Student: The target is a Chloroflexota cytidine deaminase: MVQPNVIDERKLNALKVLASQSAQNAYAPYSRYKVGAAVLVEDGRIYGGCNIENAAYPSGICAERVAIFKAVEAGHRKIIALAVSTANGGSPCGACRQVMREFLDDDTPIFILNGVGELVEEMKFSDLLPRSFGPEDLQISA
The starting nanobody, numbered sequentially, is: QVQLVETGGGLVQPGGSLRLSCTASGFTGDIFYMTWYRQAPGKQRELVAVIFTEYDQINYTDSVRGRFTISRDNTKNMVYLQMNSLKPEDTAVYYCNVDKADSWGQGTQVTVSS

The predicted pose of the binder on its target:
């Protein structure tokens, strides 16, 4: 097997499986809208997350952020792929896009899945949040 | 071609335990993930548990978390599902799968009767 820095299809399928299974664990009693996400880090580990609603709606957290925060808490700082699964193939919210900006590169692949695990759309992170504020904007000298 | 053989099902009382086994054969190379699914009468097949082989990362559907344990034997391409505290709603045909498979095995029937 050639070992470039591309994601092989088997890791992509594992990412999709984890995103879909994580959606089944959602705590969404108010919307009934279950979202799952999974992130792939440089060493090949994957971390899943689900949305966790709150009666005070602004206190809820999206699946993408749960997955990212688990990976970061485990010591990782670079996410090389992300999948999100929703019933209707919805796109990440704006707050999640800004959190992604901190840990994903512009060319990092994003996979949008529907509720049966089918790929709806593949895009690069920069397609979700172009010309975004990021860590380099806080540097005076690079 | 990939062959999947599930065993270990049976009839059990609520609160009981069963251990399912699955052998995957007929392929070359490494398996990247192994799964258990179940299908109750009149329902869609649902994912129950998955183990990702690279670091043995595991995930469960919420309804079985804390009661079921997935595990594997690397040397034999076997995956197991230890099912404890069984409930009538766990009644289903259980299927394993692996990332190399493009078809299902026969499954193993689990019946939890009250």
């Amino acid at each position: 097997m050639v070992q470039p820095n591309v994601i092989d299809e088997r890791k992509l399928n594992a990412l999709k499986v984890l995103a879909s299974q994580s959606a089944q664990n959602a705590y969404a009693p108010y919307s009934r809208y279950k979202v799952g996400a999974a992130v792939l880090v440089e060493d090949g580990r994957i971390y899943g997350g689900c949305n966790i609603e709150n009666a005070a709606y602004p206190s809820g957290i999206c699946a993408e952020r749960v997955a990212i925060f688990k990976a970061v808490e485990a010591g990782h700082r670079k996410i090389i792929a992300l999948a999100v699964s929703t019933a209707n193939g919805g796109s990440p919210c704006g707050a999640c896009r800004q959190v992604m900006r901190e840990f994903l590169d512009d060319d990092t692949p994003i996979f949008i899945l529907n509720g049966v695990g089918e790929l709806v759309e593949e895009m690069k992170f920069s397609d979700l949040l172009p010309r975004s504020f990021g860590p380099e904007d806080l540097q005076i000298s690079a | 071609q990939v062959q999947l053989v599930e065993t270990g099902g049976g009839l059990v009382q609520p609160g009981g335990s069963l251990r399912l086994s699955c052998t995957a054969s007929g392929f070359t190379g490494d398996i990247f993930y192994m799964t258990w699914y179940r299908q109750a009468p009149g329902k869609q097949r649902e994912l129950v548990a998955v183990i990702f082989t690279e670091y043995d990362q595991i995930n469960y559907t919420d309804s079985v978390r804390g009661r079921f344990t997935i595990s594997r034997d690397n040397t034999k391409n076997m995956v197991y599902l230890q099912m404890n505290s069984l409930k009538p709603e766990d009644t289903a045909v259980y299927y394993c799968n692996v990332d190399k498979a493009d078809s299902w095995g026969q499954g193993t029937q689990v019946t939890v009767s009250s």
How does it sit?

Tutor: It lies along a helical stretch of the target. CDR1 meets R10, K11, N13, A14 and V17, while CDR3 approaches R10. CDR2 covers L18 and reaches loop residue D43 and strand residues R45 and I46. The framework meets Q21 and N25. All structures and binding outcomes here are computed, not measured.

Student: Is complex formation favoured or disfavoured by the nanobody substitutions Y33->F + N59->H?

Tutor: Strongly favoured, by prediction, so this mutant becomes the reference. In CDR1, F33 still packs against the target's N13, A14 and V17, and shedding a hydroxyl may suit that largely nonpolar patch. In CDR2, H59 keeps target L18 but loses Q21. Salt bridges to K11 and R10 disappear, as does an unfavourable charge pairing between binder K100 and R10. Neither substitution can take sole credit.

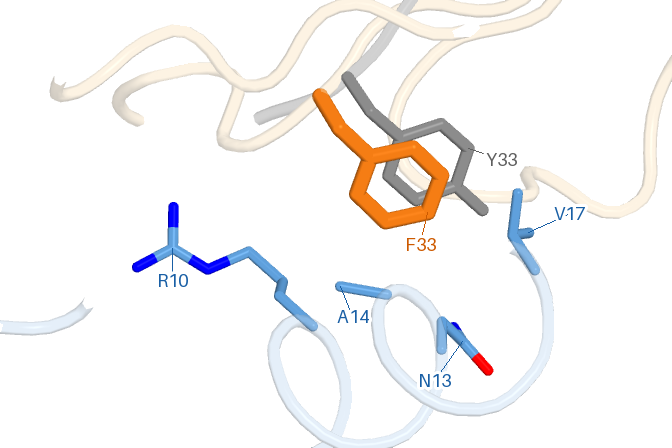
Y33->F beside target R10, N13, A14 and V17, with the old side chain gray, the new one orange and target residues blue. Dashes in these pictures mark polar contacts in a single prediction; a bond that most other predictions lack is treated as absent in the text.

Student: Compared with the reference, does D30->G + F32->P have improved binding?

Tutor: No, predicted binding declines sharply, with no reliable placement on the target. In CDR1, D30 had a backbone hydrogen bond to target R10, and F32 lay against R10, K11 and A14. Glycine adds flexibility and proline constrains the backbone, so either might distort the loop.

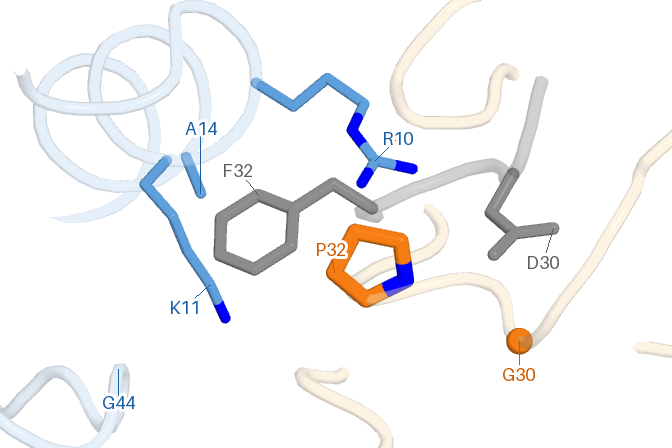
D30->G + F32->P near target R10, K11, A14 and G44.

Student: How does F33->L + K100->L change affinity?

Tutor: It probably lowers it greatly. L33 keeps target V17 but loses N13 and A14, suggesting that branched leucine covers this patch poorly. In CDR3, L100 adds V17 to the lysine's N13 contact, evidently without compensating.

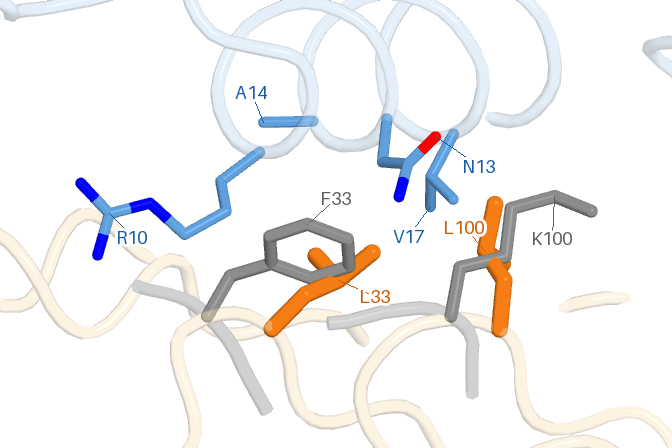
F33->L + K100->L with target R10, N13, A14 and V17.

Student: Does F33->M + V50->T improve binding?

Tutor: Yes, the prediction improves, making this the reference. Flexible M33 preserves the contacts with target N13, A14 and V17. In CDR2, V50 only grazed V17, whereas similarly sized T50 can hydrogen-bond to Q21. Framework L47 and V48 gain backbone hydrogen bonds to target Q24 and Q21, though Y60 loses one to Q21. This polar network plausibly helps.

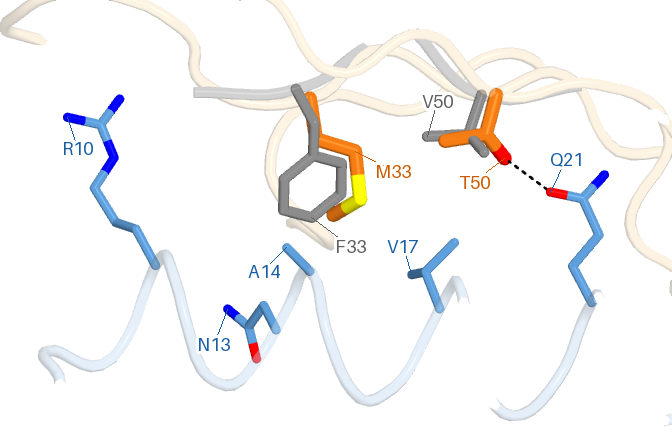
F33->M + V50->T with target R10, N13, A14, V17 and Q21.

Student: Summarise the binding consequence of D30->N + T50->N.

Tutor: Greatly reduced binding is predicted. N30 keeps the backbone bond to target R10, but N50 rests against Q21 without threonine's hydrogen bond. The nanobody shifts, and its L47 loses V17, S20 and Q21. Polarity alone seems insufficient at position 50.

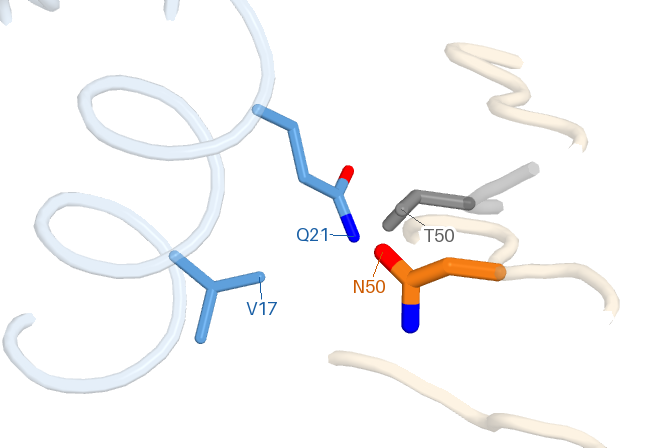
T50->N beside target V17 and Q21.

Student: Is T28->I + F32->P tolerated without loss of affinity?

Tutor: No, a large loss is expected, and no dependable pose emerges. In CDR1, T28 had no stable contact, while F32 packed against target R10. Proline at 32 is shared with the earlier unplaced mutant, making it the likelier cause.

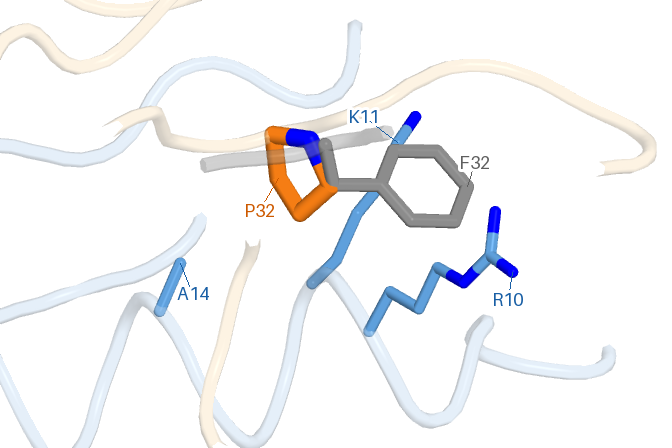
F32->P near target R10, K11 and A14.

Student: Is complex formation favoured or disfavoured by T35->S + Y55->R?

Tutor: Heavily disfavoured in the model. CDR1's T35 merely brushed target V17, and S35 makes no lasting contact. CDR2's Y55 hydrogen-bonded to the D43 backbone and packed against R45. R55 loses both and only skims the target's Y47, perhaps repelled by the positive R45.

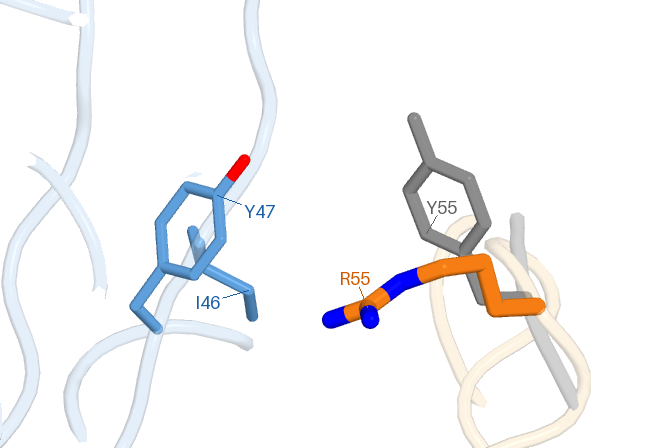
Y55->R near target I46 and Y47, with the old binder laid onto the new pose.

Student: Does T50->H + Y55->H bind better than the reference?

Tutor: No, computed binding falls steeply. H50 still hydrogen-bonds to target Q21 and packs against V17 and L18, while H55 retains D43 and R45 and adds G44. Those contacts don't explain the decline. Elsewhere, binder M33 loses N13 and framework bonds to Q24 and N25 vanish, so the bulkier H50 may disturb the fit.

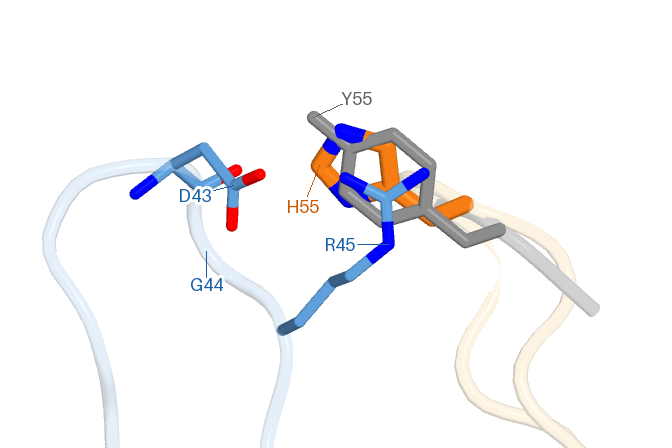
Y55->H beside target D43, G44 and R45.

Student: How does F32->W + Q57->T change affinity?

Tutor: It probably drops substantially, and the pose is unresolved. Tryptophan may be too large for F32's place against target R10. CDR2's Q57 packed against R45 and hydrogen-bonded to the I46 backbone, which the shorter threonine might not reach.

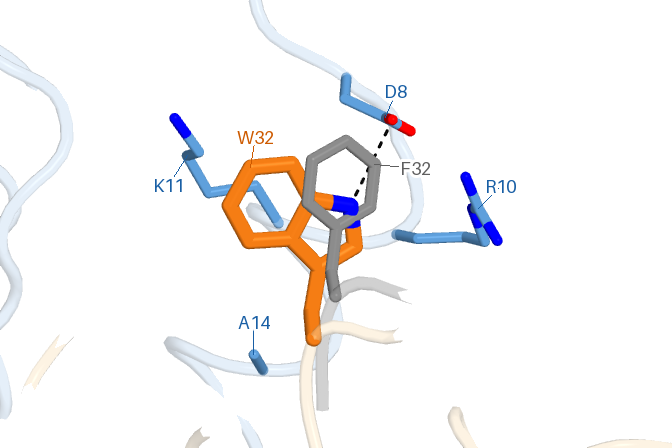
F32->W near target D8, R10, K11 and A14.

Student: Does F32->Q + Q57->F improve binding?

Tutor: No, predicted binding is much worse, again without a trustworthy pose. Glutamine removes the ring beside target R10, and phenylalanine's side chain cannot hydrogen-bond to I46. Either could be responsible.

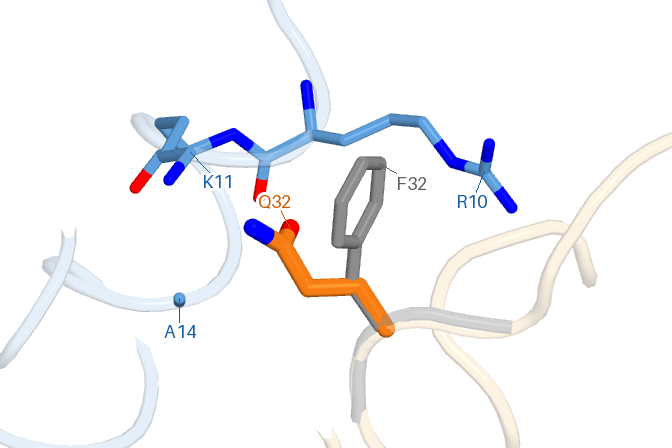
F32->Q near target R10, K11 and A14, with the mutant laid onto the earlier design's pose.

Student: What is the binding consequence of M33->F + Y55->R?

Tutor: Modelled binding is much reduced. F33 covers the same three target residues as methionine. R55 trades D43 and R45 for a hydrogen bond to the I46 backbone and packing against target Y47. As with the previous R55 mutant, binder L47 loses V17, S20 and Q24, which casts suspicion on the arginine.

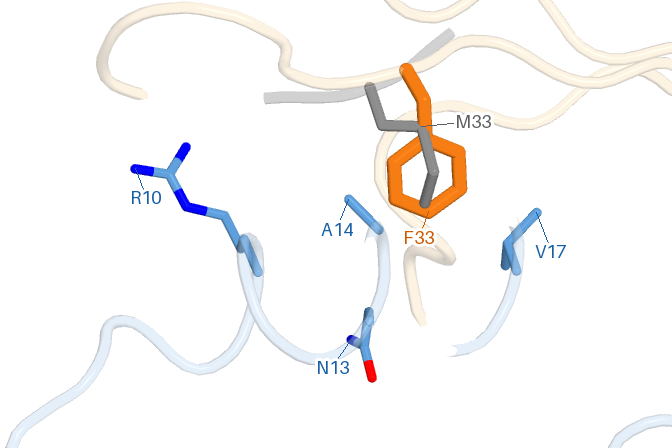
M33->F with target R10, N13, A14 and V17.

Student: Is M33->Y + Y55->E tolerated?

Tutor: No, predicted affinity falls a long way. Y33 keeps target A14 and V17 but loses N13. E55 touches R45 without forming a salt bridge and gives up the D43 bond, while binder L47 loses the same contacts again. Opposite charge apparently cannot stand in for tyrosine here.

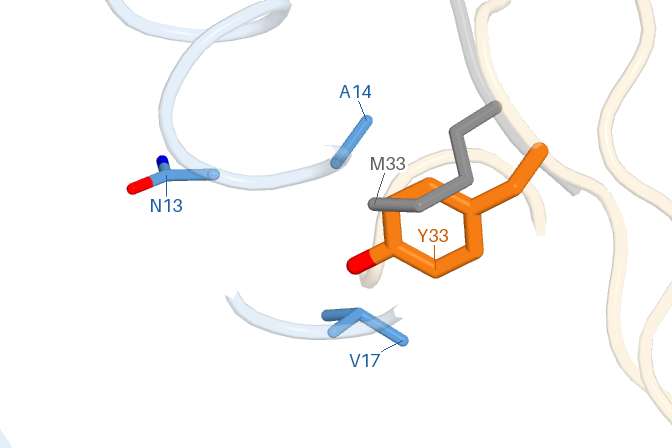
M33->Y beside target N13, A14 and V17.

Student: Is complex formation favoured or disfavoured by T50->V + K100->L?

Tutor: Disfavoured, according to the prediction. V50 exchanges the hydrogen bond to target Q21 for packing against V17, and L100 keeps N13 and V17 but drops K16. The backbone bonds that L47 and V48 gained when T50 arrived also disappear. That supports a role for threonine's hydroxyl, though L100 may contribute to the loss.

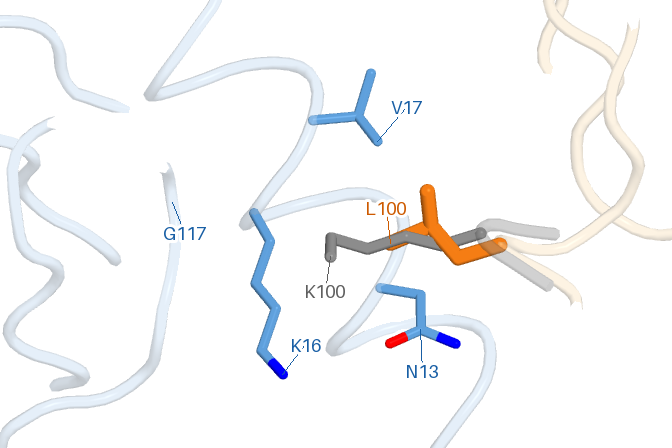
K100->L near target N13, K16, V17 and G117.

Student: Against the reference, has binding improved with T28->N + F32->P?

Tutor: No, it is expected to be far weaker, with no credible pose. T28 had no persistent contact to lose, whereas proline removes the ring against target R10. The same result with three different partner substitutions implicates P32.

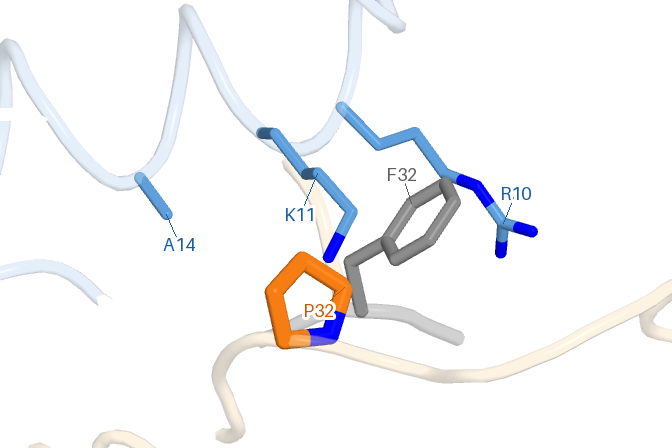
F32->P beside target R10, K11 and A14.

Student: How does F32->Y + F52->I change affinity?

Tutor: It probably raises it, and this mutant becomes the reference. Y32 keeps an aromatic ring against target R10 and adds K11, where a hydroxyl may suit the charged surroundings. In CDR2, the smaller I52 loses I46 but retains the nonpolar A14 and L18, and binder T50 now also touches L18. The two substitutions' contributions cannot be separated.

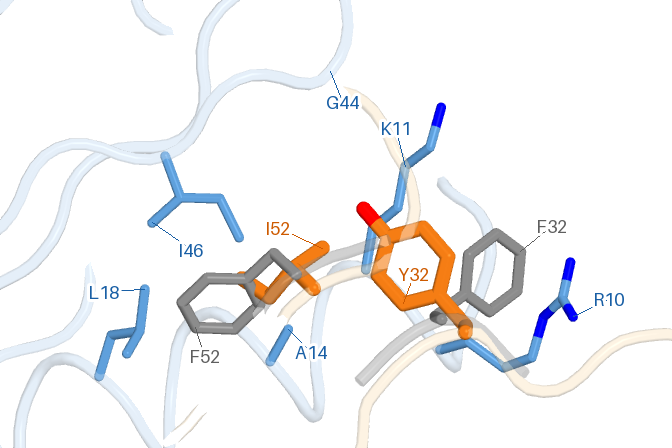
F32->Y + F52->I with target R10, K11, A14, L18, G44 and I46.

Student: Which design is best overall?

Tutor: That last mutant, which has a confidently modelled interface and is predicted to bind far better than the start. It carries F32->Y + Y33->M + V50->T + F52->I + N59->H: QVQLVETGGGLVQPGGSLRLSCTASGFTGDIYMMTWYRQAPGKQRELVATIITEYDQIHYTDSVRGRFTISRDNTKNMVYLQMNSLKPEDTAVYYCNVDKADSWGQGTQVTVSS

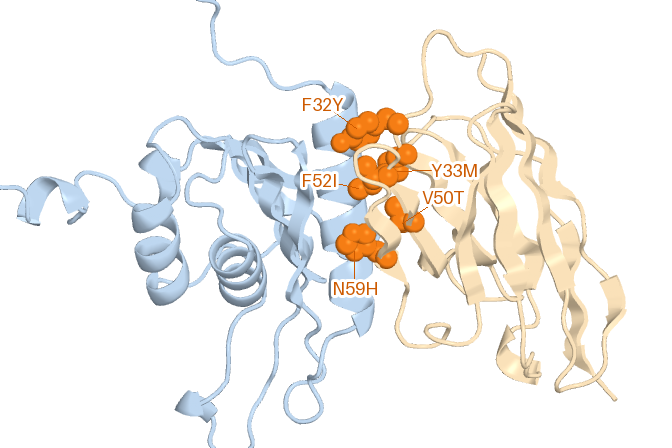
The final complex, with the target pale blue, the binder pale orange and side chains differing from the start as orange spheres.

Student: What does this target want from a binder?

Tutor: The predictions favour nonpolar coverage of its A14, V17 and L18, bordered by hydrogen bonds. On the binder, that means methionine or phenylalanine at 33, a hydrophobic residue such as isoleucine at 52, and H59 against L18. Position 32 suits tyrosine or phenylalanine against R10, and position 50 suits a small hydroxyl-bearing threonine bonding to Q21. Keep Y55 and Q57 at the target's D43, R45 and I46, along with the framework contacts to Q21, Q24 and N25.

Since the substitutions came in pairs, individual assignments remain inferences. The predictions argue most consistently against proline at 32 and replacing Y55. They also discourage tryptophan or glutamine at 32, leucine at 33 or 100, and asparagine or histidine at 50.